A binder of the DUF3293 domain-containing protein from Nitrosomonas faced a surface of mixed chemistry, where charged side chains lay among nonpolar ones and beside loops with exposed backbone. Recognition meant covering the nonpolar groups without stranding the polar ones. The binder was a nanobody, and residues are numbered sequentially along each chain, not by an antibody scheme. All structures and effects on binding described here came from prediction, not from laboratory measurement.

The target sequence was: MVLSVITSNLIASYRRTHYRVGAGCNSIFLCIDQYSESLAKFLAASKQSCAAIVSAYNPYSQLASNEENLEAHEQLRNLLQHRPYPIIESLNIDPTGQWPPEESLFVPGLDLNTGRSIGQQFNQNAIAWIDNEAIPRLILLR

The starting nanobody, the first incumbent, was: EVQLVESGGGVVQPGGSLRLSCVASRIIVSSKIMAWYRQTPGNQRDWLATIDYDDITYYADSVKGRFTVSRDNAKNTVYLQMNSLRPEDTALYYCRDSRSNYWGQGTLVTVSS

A model of the two together, with the target as the first chain:
Amino acid sequence: MVLSVITSNLIASYRRTHYRVGAGCNSIFLCIDQYSESLAKFLAASKQSCAAIVSAYNPYSQLASNEENLEAHEQLRNLLQHRPYPIIESLNIDPTGQWPPEESLFVPGLDLNTGRSIGQQFNQNAIAWIDNEAIPRLILLR
Amino acid sequence: EVQLVESGGGVVQPGGSLRLSCVASRIIVSSKIMAWYRQTPGNQRDWLATIDYDDITYYADSVKGRFTVSRDNAKNTVYLQMNSLRPEDTALYYCRDSRSNYWGQGTLVTVSS
């Protein structure tokens, strides 16, 4: 097994992250390694067998300025829209309050290899990826 | 284009309370992710609290239980209620729309015995 350059504390932090996908009564709340019935229903209704949550905020978990994060997020949105992929706005939430909520994008239909590539392009340590089991998995990129 | 005007700062003793206001123009705060930050001289702005477009609130560990963010959509205003204030809360306080690079003048809070 290749040892990751990502510290065990960072990995634990990523695993406790809560993901809020969408808004209002149609929002979906996700946690790593936990089945979500709402997600399963969404995948079935949209006829998708996979999805990813990708972010451009705080590359390599290094705090960036609000301005840098906004610019990176818009670059990620533009990249996905021009391929095109459907996107749904999401928030990555640290329940311990050590990090502010980070904006992210939920991307139905994004396969694992493409999701890894996009996360690496935006200097991320990890993405969340979902296959047809409706269980988000943490995918380390380093 | 976006304008945010912070107010309500002042001088208060430790243990005291203040309510800060952020009046917005050119945006509708109810549809936005709005946040409060603070800054001491020579340092970056520190995140304190966020209220999202569904009125769910999130707090930095350092202020959880003492600070409350809320909004009044009729007045297009975001509030920060600050209780149990401590000297380390002394700073310039700003509100922000997550989708804007605008920063107002802020409102100064001084906690001093």
């Amino acid at each position: 097994m290749v040892l990751s350059v990502i510290t065990s504390n960072l990995i634990a932090s990523y695993r406790r992250t809560h993901y809020r996908v969408g808004a209002g009564c149609n929002s979906i709340f996700l946690c790593i390694d936990q089945y979500s019935e709402s997600l399963a229903k969404f995948l079935a209704a949209s006829k998708q067998s996979c999805a990813a949550i990708v972010s451009a905020y705080n590359p390599y978990s290094q705090l960036a300025s609000n301005e840098e994060n906004l610019e990176a997020h818009e670059q990620l949105r533009n990249l996905l829209q021009h391929r095109p992929y459907p996107i749904i706005e999401s928030l990555n939430i640290d329940p311990t309050g050590q990090w502010p909520p980070e904006e992210s994008l939920f991307v139905p239909g994004l396969d694992l290899n493409t999701g890894r590539s996009i996360g690496q392009q935006f200097n991320q340590n990890a993405i969340a990826w979902i296959d047809n089991e409706a269980i988000p998995r943490l995918i380390l990129l380093r | 284009e976006v304008q945010l005007v912070e107010s309500g700062g002042g001088v208060v003793q430790p243990g005291g309370s203040l309510r800060l206001s952020c009046v917005a123009s050119r945006i509708i705060v109810s549809s936005k992710i709005m946040a409060w930050y603070r800054q001491t001289p020579g340092n970056q702005r520190d995140w304190l609290a966020t209220i999202d477009y569904d009125d769910i609130t999130y707090y930095a560990d350092s202020v959880k239980g003492r600070f409350t963010v809320s909004r009044d959509n009729a007045k297009n205003t975001v509030y920060l209620q600050m209780n149990s204030l401590r000297p380390e809360d002394t700073a310039l306080y700003y509100c922000r729309d997550s989708r804007s690079n605008y920063w107002g003048q802020g409102t100064l809070v001084t906690v001093s015995s």

The first mutant changed the binder's aspartate 54 to serine, tyrosine 58 to histidine and tyrosine 59 to arginine. On the target, Asp54 had formed a salt bridge with Arg20, packed against it and Ala23, and hydrogen-bonded to the Gly24 backbone; Tyr58 had rested on Ile93 and Pro101, while Tyr59 grazed Gly97. The replacements made for a much worse predicted binder. Serine hydrogen-bonded to Arg20 and Gly24 but lost the packing, and the other two positions kept their partners. The shorter side chain may have fitted less snugly, though its effect was not isolated.

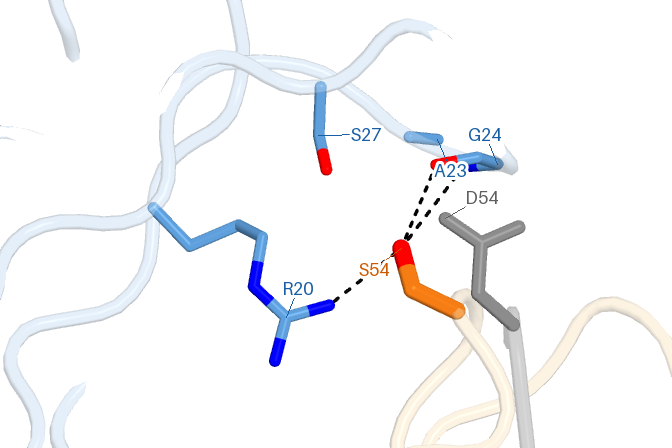
Aspartate 54 to serine near target Arg20, Ala23 and Gly24, with the old side chain gray, the new one orange and target residues blue. In every panel, a dashed line is a polar contact in that particular model; the description keeps to bonds found in a majority of the models.

Next, isoleucine 33 in CDR1, which had packed on the target's Leu91 and Glu103, went to asparagine. This variant lost much of its predicted affinity. Asparagine scarcely reached either partner, and the binder's Tyr37 let go of target Asn66. A polar amide was probably a poor substitute for hydrocarbon beside a leucine.

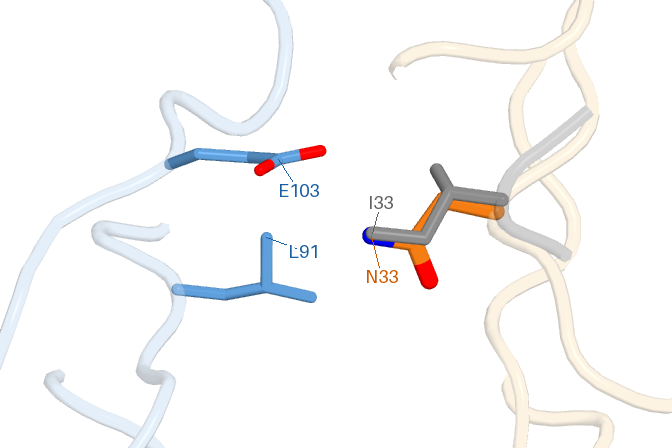
Isoleucine 33 to asparagine, with target Leu91 and Glu103.

Isoleucine 33 to threonine was paired with arginine 99 to lysine. The arginine, in CDR3, had formed salt bridges with target Glu89 and Glu103, while lying near the like charge of Arg77. The mutant was computed to be a far weaker binder than the incumbent. It found no reliable pose, so neither replacement could be assigned the loss.

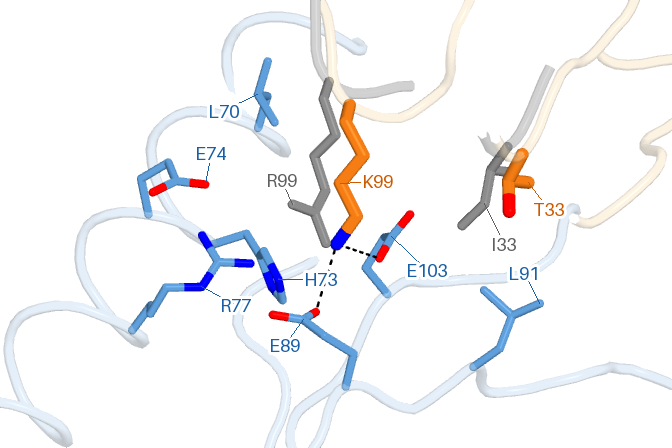
Arginine 99 to lysine and isoleucine 33 to threonine, with target Arg77, Glu89, Leu91 and Glu103.

Another mutant took isoleucine 33 to histidine, arginine 96 to tyrosine and asparagine 101 to phenylalanine. The latter two had lain against the target's helical Asn66 and Glu67, respectively. The effect on predicted binding was to reduce it sharply. Its placement was uncertain; three new rings may have been difficult to accommodate.

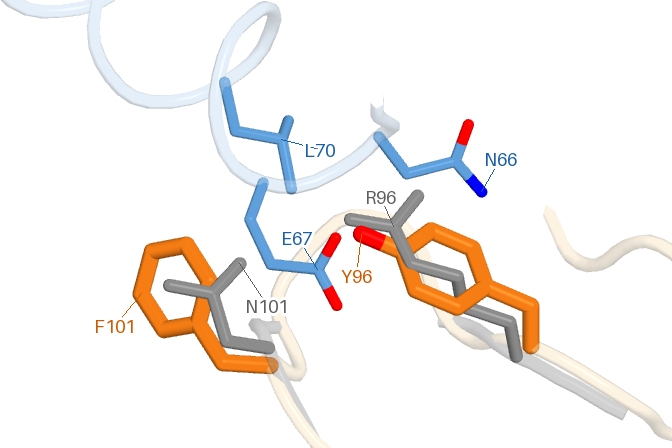
Asparagine 101 to phenylalanine and arginine 96 to tyrosine, with target Asn66, Glu67 and Leu70.

Aspartate 54 to alanine came with serine 98 to threonine, the serine having hydrogen-bonded to target Glu103. Against the target, the pair made for a far worse modelled binder. Alanine only brushed the target's Arg20, and threonine its Leu70 and Glu103. Losing polar contacts at both positions, with no packing in return, was the likely cost.

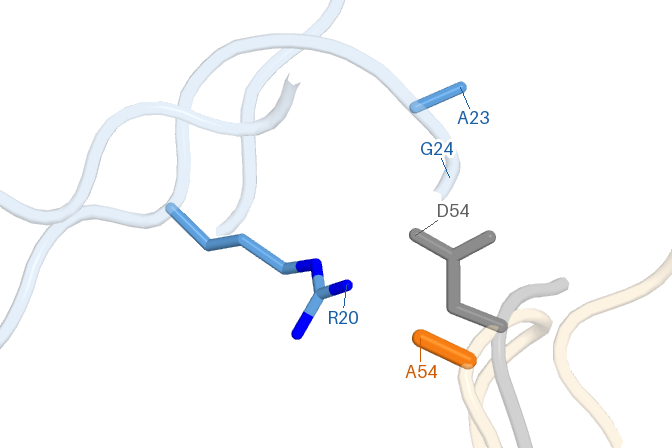
Aspartate 54 to alanine, with target Arg20, Ala23 and Gly24.

Three charged residues then changed together: aspartate 54 to glutamate, arginine 96 to lysine and arginine 99 to phenylalanine. Their target partners had included Arg20, Asn66 and the two glutamates, Glu89 and Glu103. The variant lost predicted affinity heavily. With no dependable pose, the cause remained unresolved.

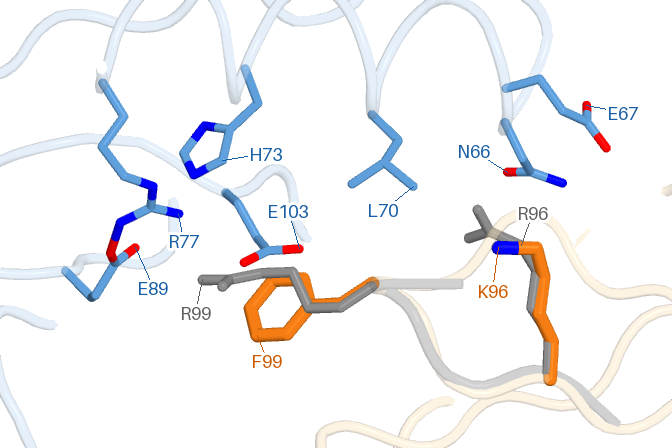
Arginine 99 to phenylalanine and arginine 96 to lysine, overlaid on the incumbent's pose, with target Asn66, Glu89 and Glu103.

Aspartate 52 to glutamate lengthened a CDR2 residue that had formed a salt bridge with target Arg20, and serine 100 to asparagine altered one that skimmed target Leu70. This mutant was predicted to bind far more weakly than the incumbent. It could not be placed with confidence, so preserving charge had been no guarantee of preserving the fit.

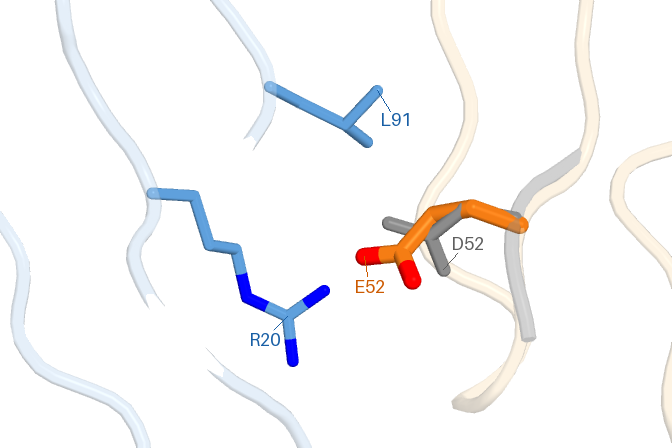
Aspartate 52 to glutamate, overlaid on the incumbent's pose, with target Arg20 and Leu91.

The next replacements were isoleucine 56 to valine, tyrosine 59 to arginine and asparagine 101 to glycine. Ile56 had packed on target Arg20, and Asn101 on target Glu67. Together they greatly reduced computed binding. Valine and glycine hardly met those partners, and Arg59 stayed peripheral. The binder's Tyr37 and Ser98 also lost their hydrogen bonds, suggesting that the interface had loosened more widely.

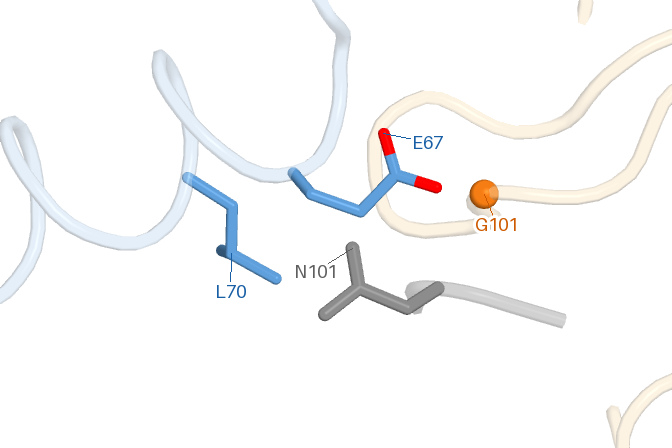
Asparagine 101 to glycine, with target Glu67 and Leu70.

Isoleucine 33 to leucine, facing target Leu91, was combined with aspartate 54 to glutamate, facing Arg20, and tyrosine 59 to threonine, near Gly97. These made for a worse predicted binder, though less drastically so. Leucine retained the isoleucine's partners, and glutamate kept its packing and backbone hydrogen bond but not the salt bridge. The binder's Tyr37 parted from target Asn66 and its Tyr53 from Ala23, so the altered shapes may have shifted the fit.

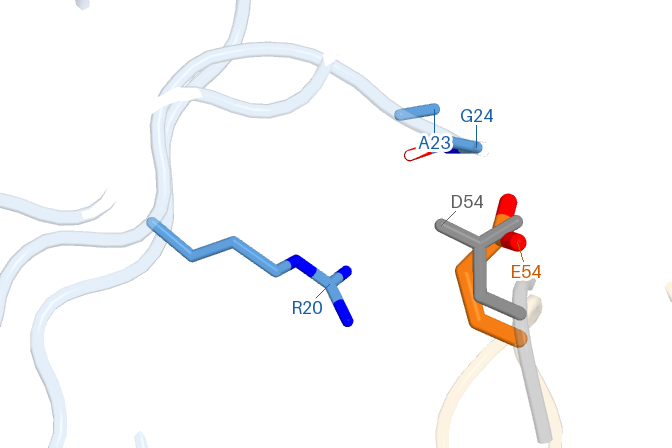
Aspartate 54 to glutamate, with target Arg20, Ala23 and Gly24.

Valine 29 to isoleucine accompanied serine 98 to phenylalanine. The valine had no lasting target contact, whereas the serine had its hydrogen bond to Glu103. The variant gained predicted affinity and became the incumbent, carrying both replacements forward. Phenylalanine packed on the target's Pro101 and Glu103, and the binder's Arg96 gained a hydrogen bond to target Asn66. The ring plausibly filled space that serine had left open, although an indirect contribution from Ile29, still out of contact, could not be excluded.

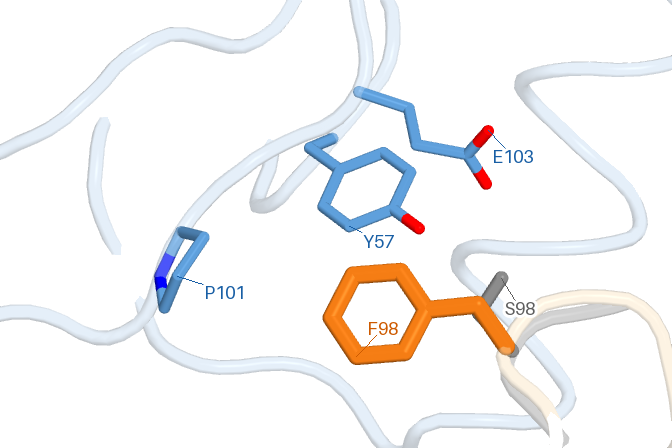
Serine 98 to phenylalanine, with target Tyr57, Pro101 and Glu103.

Aspartate 54 to leucine was then made alone, at the contact with target Arg20, Ala23 and Gly24. This was a far weaker binder than the new incumbent in the prediction. Leucine merely packed on Gly24, and the binder's Tyr37 and Trp47 lost contact with target Asn66 and Trp99, respectively. Although similar to aspartate in shape, leucine could not hydrogen-bond to the loop backbone, which probably mattered.

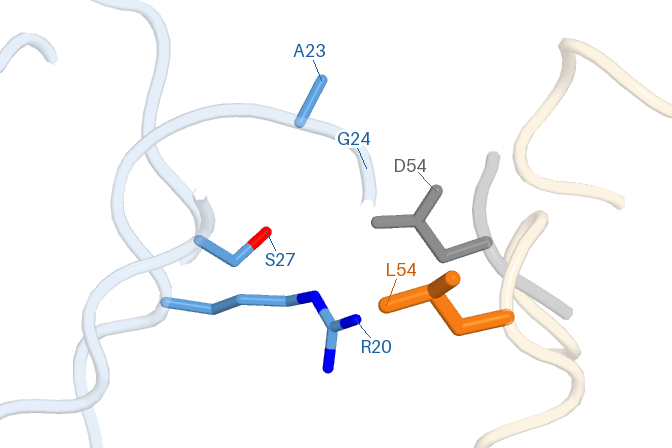
Aspartate 54 to leucine, with target Arg20, Ala23, Gly24 and Ser27.

The following mutant combined tyrosine 53 to tryptophan, arginine 99 to serine and asparagine 101 to proline. Tyr53 had hydrogen-bonded to the target's Gly22 backbone and packed on Ala23; Arg99 had held its two salt bridges, and Asn101 had touched target Glu67. The combination improved predicted binding, and all three passed into the incumbent. Tryptophan kept the hydrogen bond and spread across target Gly22, Ala23, Ser90 and Leu91, while proline packed on Leu70. Serine gave up the salt bridges but also removed a positive charge from beside target Arg77. Broader packing was a likely benefit, though the shares could not be separated.

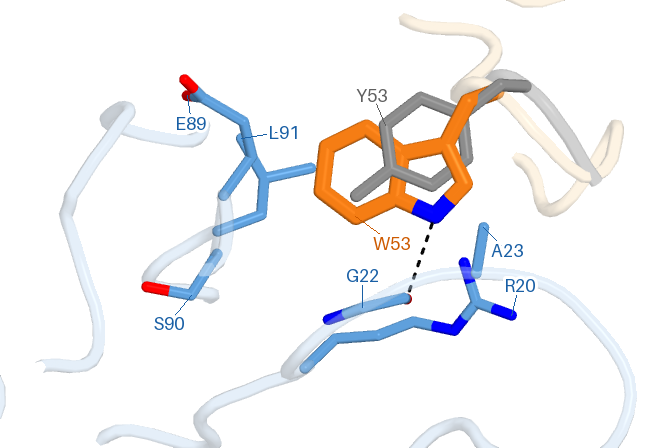
Tyrosine 53 to tryptophan, with target Gly22, Ala23, Ser90 and Leu91.

Two rings were exchanged next, tyrosine 58 to leucine and phenylalanine 98 to leucine. The tyrosine had by then covered target Leu91, Ile93 and Pro101, and the phenylalanine Glu103. The exchange made for a much worse computed binder. No trustworthy pose emerged, hinting that at least one position needed more than hydrophobicity alone.

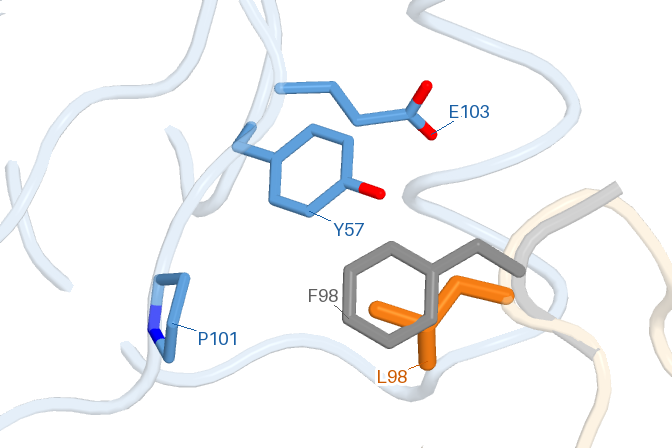
Phenylalanine 98 to leucine, overlaid on the incumbent's pose, with target Tyr57, Pro101 and Glu103.

Threonine 50 to phenylalanine, arginine 96 to asparagine and phenylalanine 98 to histidine altered residues that had packed on target Pro101, Asn66 and Glu103, respectively. The variant suffered a large loss of predicted affinity. Yet Phe50 reached target Leu91, Asn96 hydrogen-bonded to Asn66, and His98 hydrogen-bonded to Tyr57 and Glu103. The binder's Pro101 left target Leu70, but the contacts did not readily explain so great a decline.

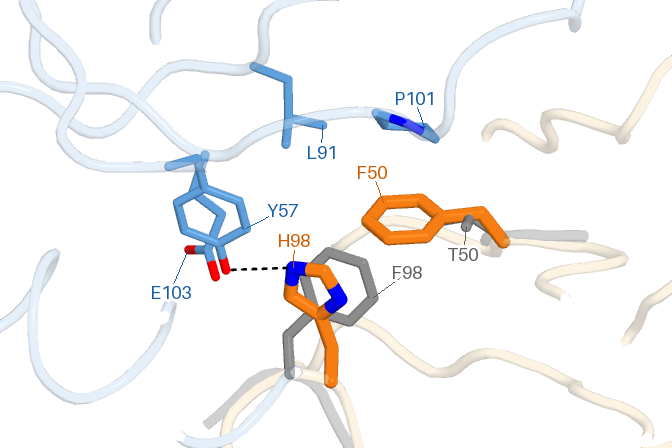
Phenylalanine 98 to histidine and threonine 50 to phenylalanine, with target Tyr57, Leu91, Pro101 and Glu103.

Aspartate 54 to asparagine, made alone, neutralized the residue that paired with target Arg20 and bonded to the Gly24 backbone. The mutant was predicted to be a stronger binder than the incumbent, and succeeded it. Asparagine hydrogen-bonded to the backbones of both Gly22 and Gly24 and still packed on Ala23, while the binder's Trp53 reached target Glu89. The salt bridge from the binder's Asp52 to Arg20 disappeared too. An amide of aspartate's length, able to donate as well as accept hydrogen bonds, apparently suited this loop better than a charge did.

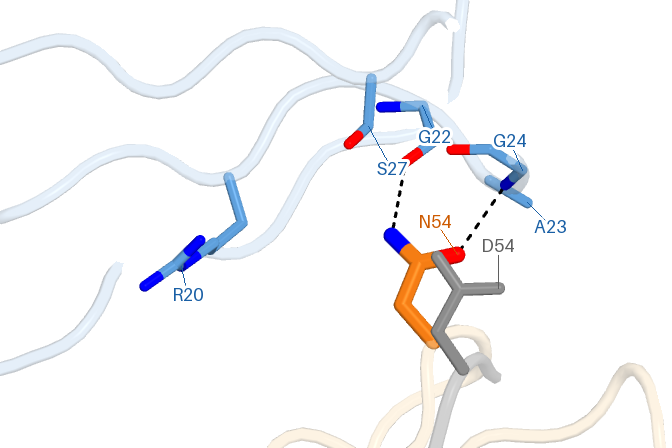
Aspartate 54 to asparagine, with target Arg20, Gly22, Ala23 and Gly24.

Tryptophan 53 to tyrosine and asparagine 54 to aspartate restored two starting residues at the target's Gly22 to Gly24 loop, alongside phenylalanine 98 to threonine opposite target Glu103. The changes cut predicted binding severely. Both salt bridges to Arg20 returned, but tyrosine did not reach the target's Glu89, Ser90 or Leu91, and threonine made only glancing contacts. The recovered ion pairs seemingly could not offset the lost packing and backbone hydrogen bonding.

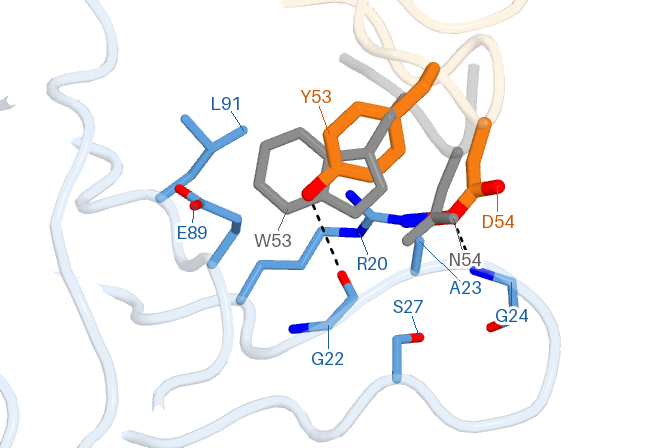
Tryptophan 53 to tyrosine and asparagine 54 to aspartate, with target Arg20, Gly22, Gly24, Glu89 and Leu91.

The best design overall thus carried Ile29, Trp53, Asn54, Phe98, Ser99 and Pro101. It had a confidently modelled interface and was predicted to bind far better than the starting nanobody.

Its sequence was: EVQLVESGGGVVQPGGSLRLSCVASRIIISSKIMAWYRQTPGNQRDWLATIDWNDITYYADSVKGRFTVSRDNAKNTVYLQMNSLRPEDTALYYCRDFSSPYWGQGTLVTVSS

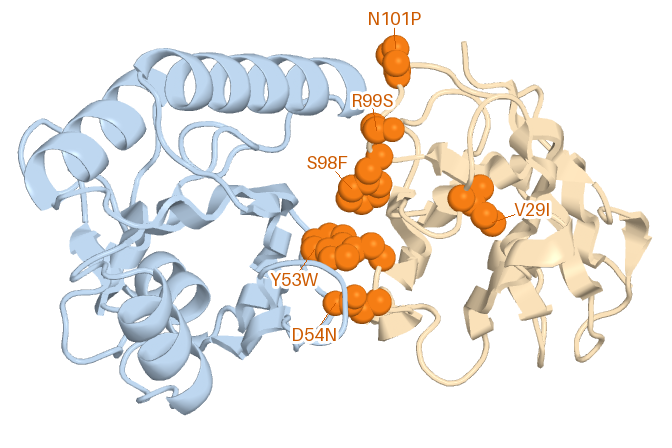
The final complex, with the target pale blue, the binder pale orange and side chains differing from the start as orange spheres.

The predictions favored packing and backbone hydrogen bonds over salt bridges at this site. Single replacements supported a nonpolar isoleucine at binder position 33, against target Leu91, and asparagine at 54, against the glycine-containing loop. Combined replacements pointed, less certainly, to large aromatics at 53 and 98, proline at 101 against target Leu70, and retention of Tyr58 over target Ile93. The framework completed the interface, with Tyr37 and Trp103 joining CDR3's Arg96 at target Asn66, Trp47 covering target Trp99 to Pro101, Thr50 meeting that proline, and Asp61 bonding backbone to backbone with target Gly97. The predictions counselled against polar residues at 33, nonpolar ones at 54, and changes that loosened Tyr37 or traded aromatic coverage for ion pairs.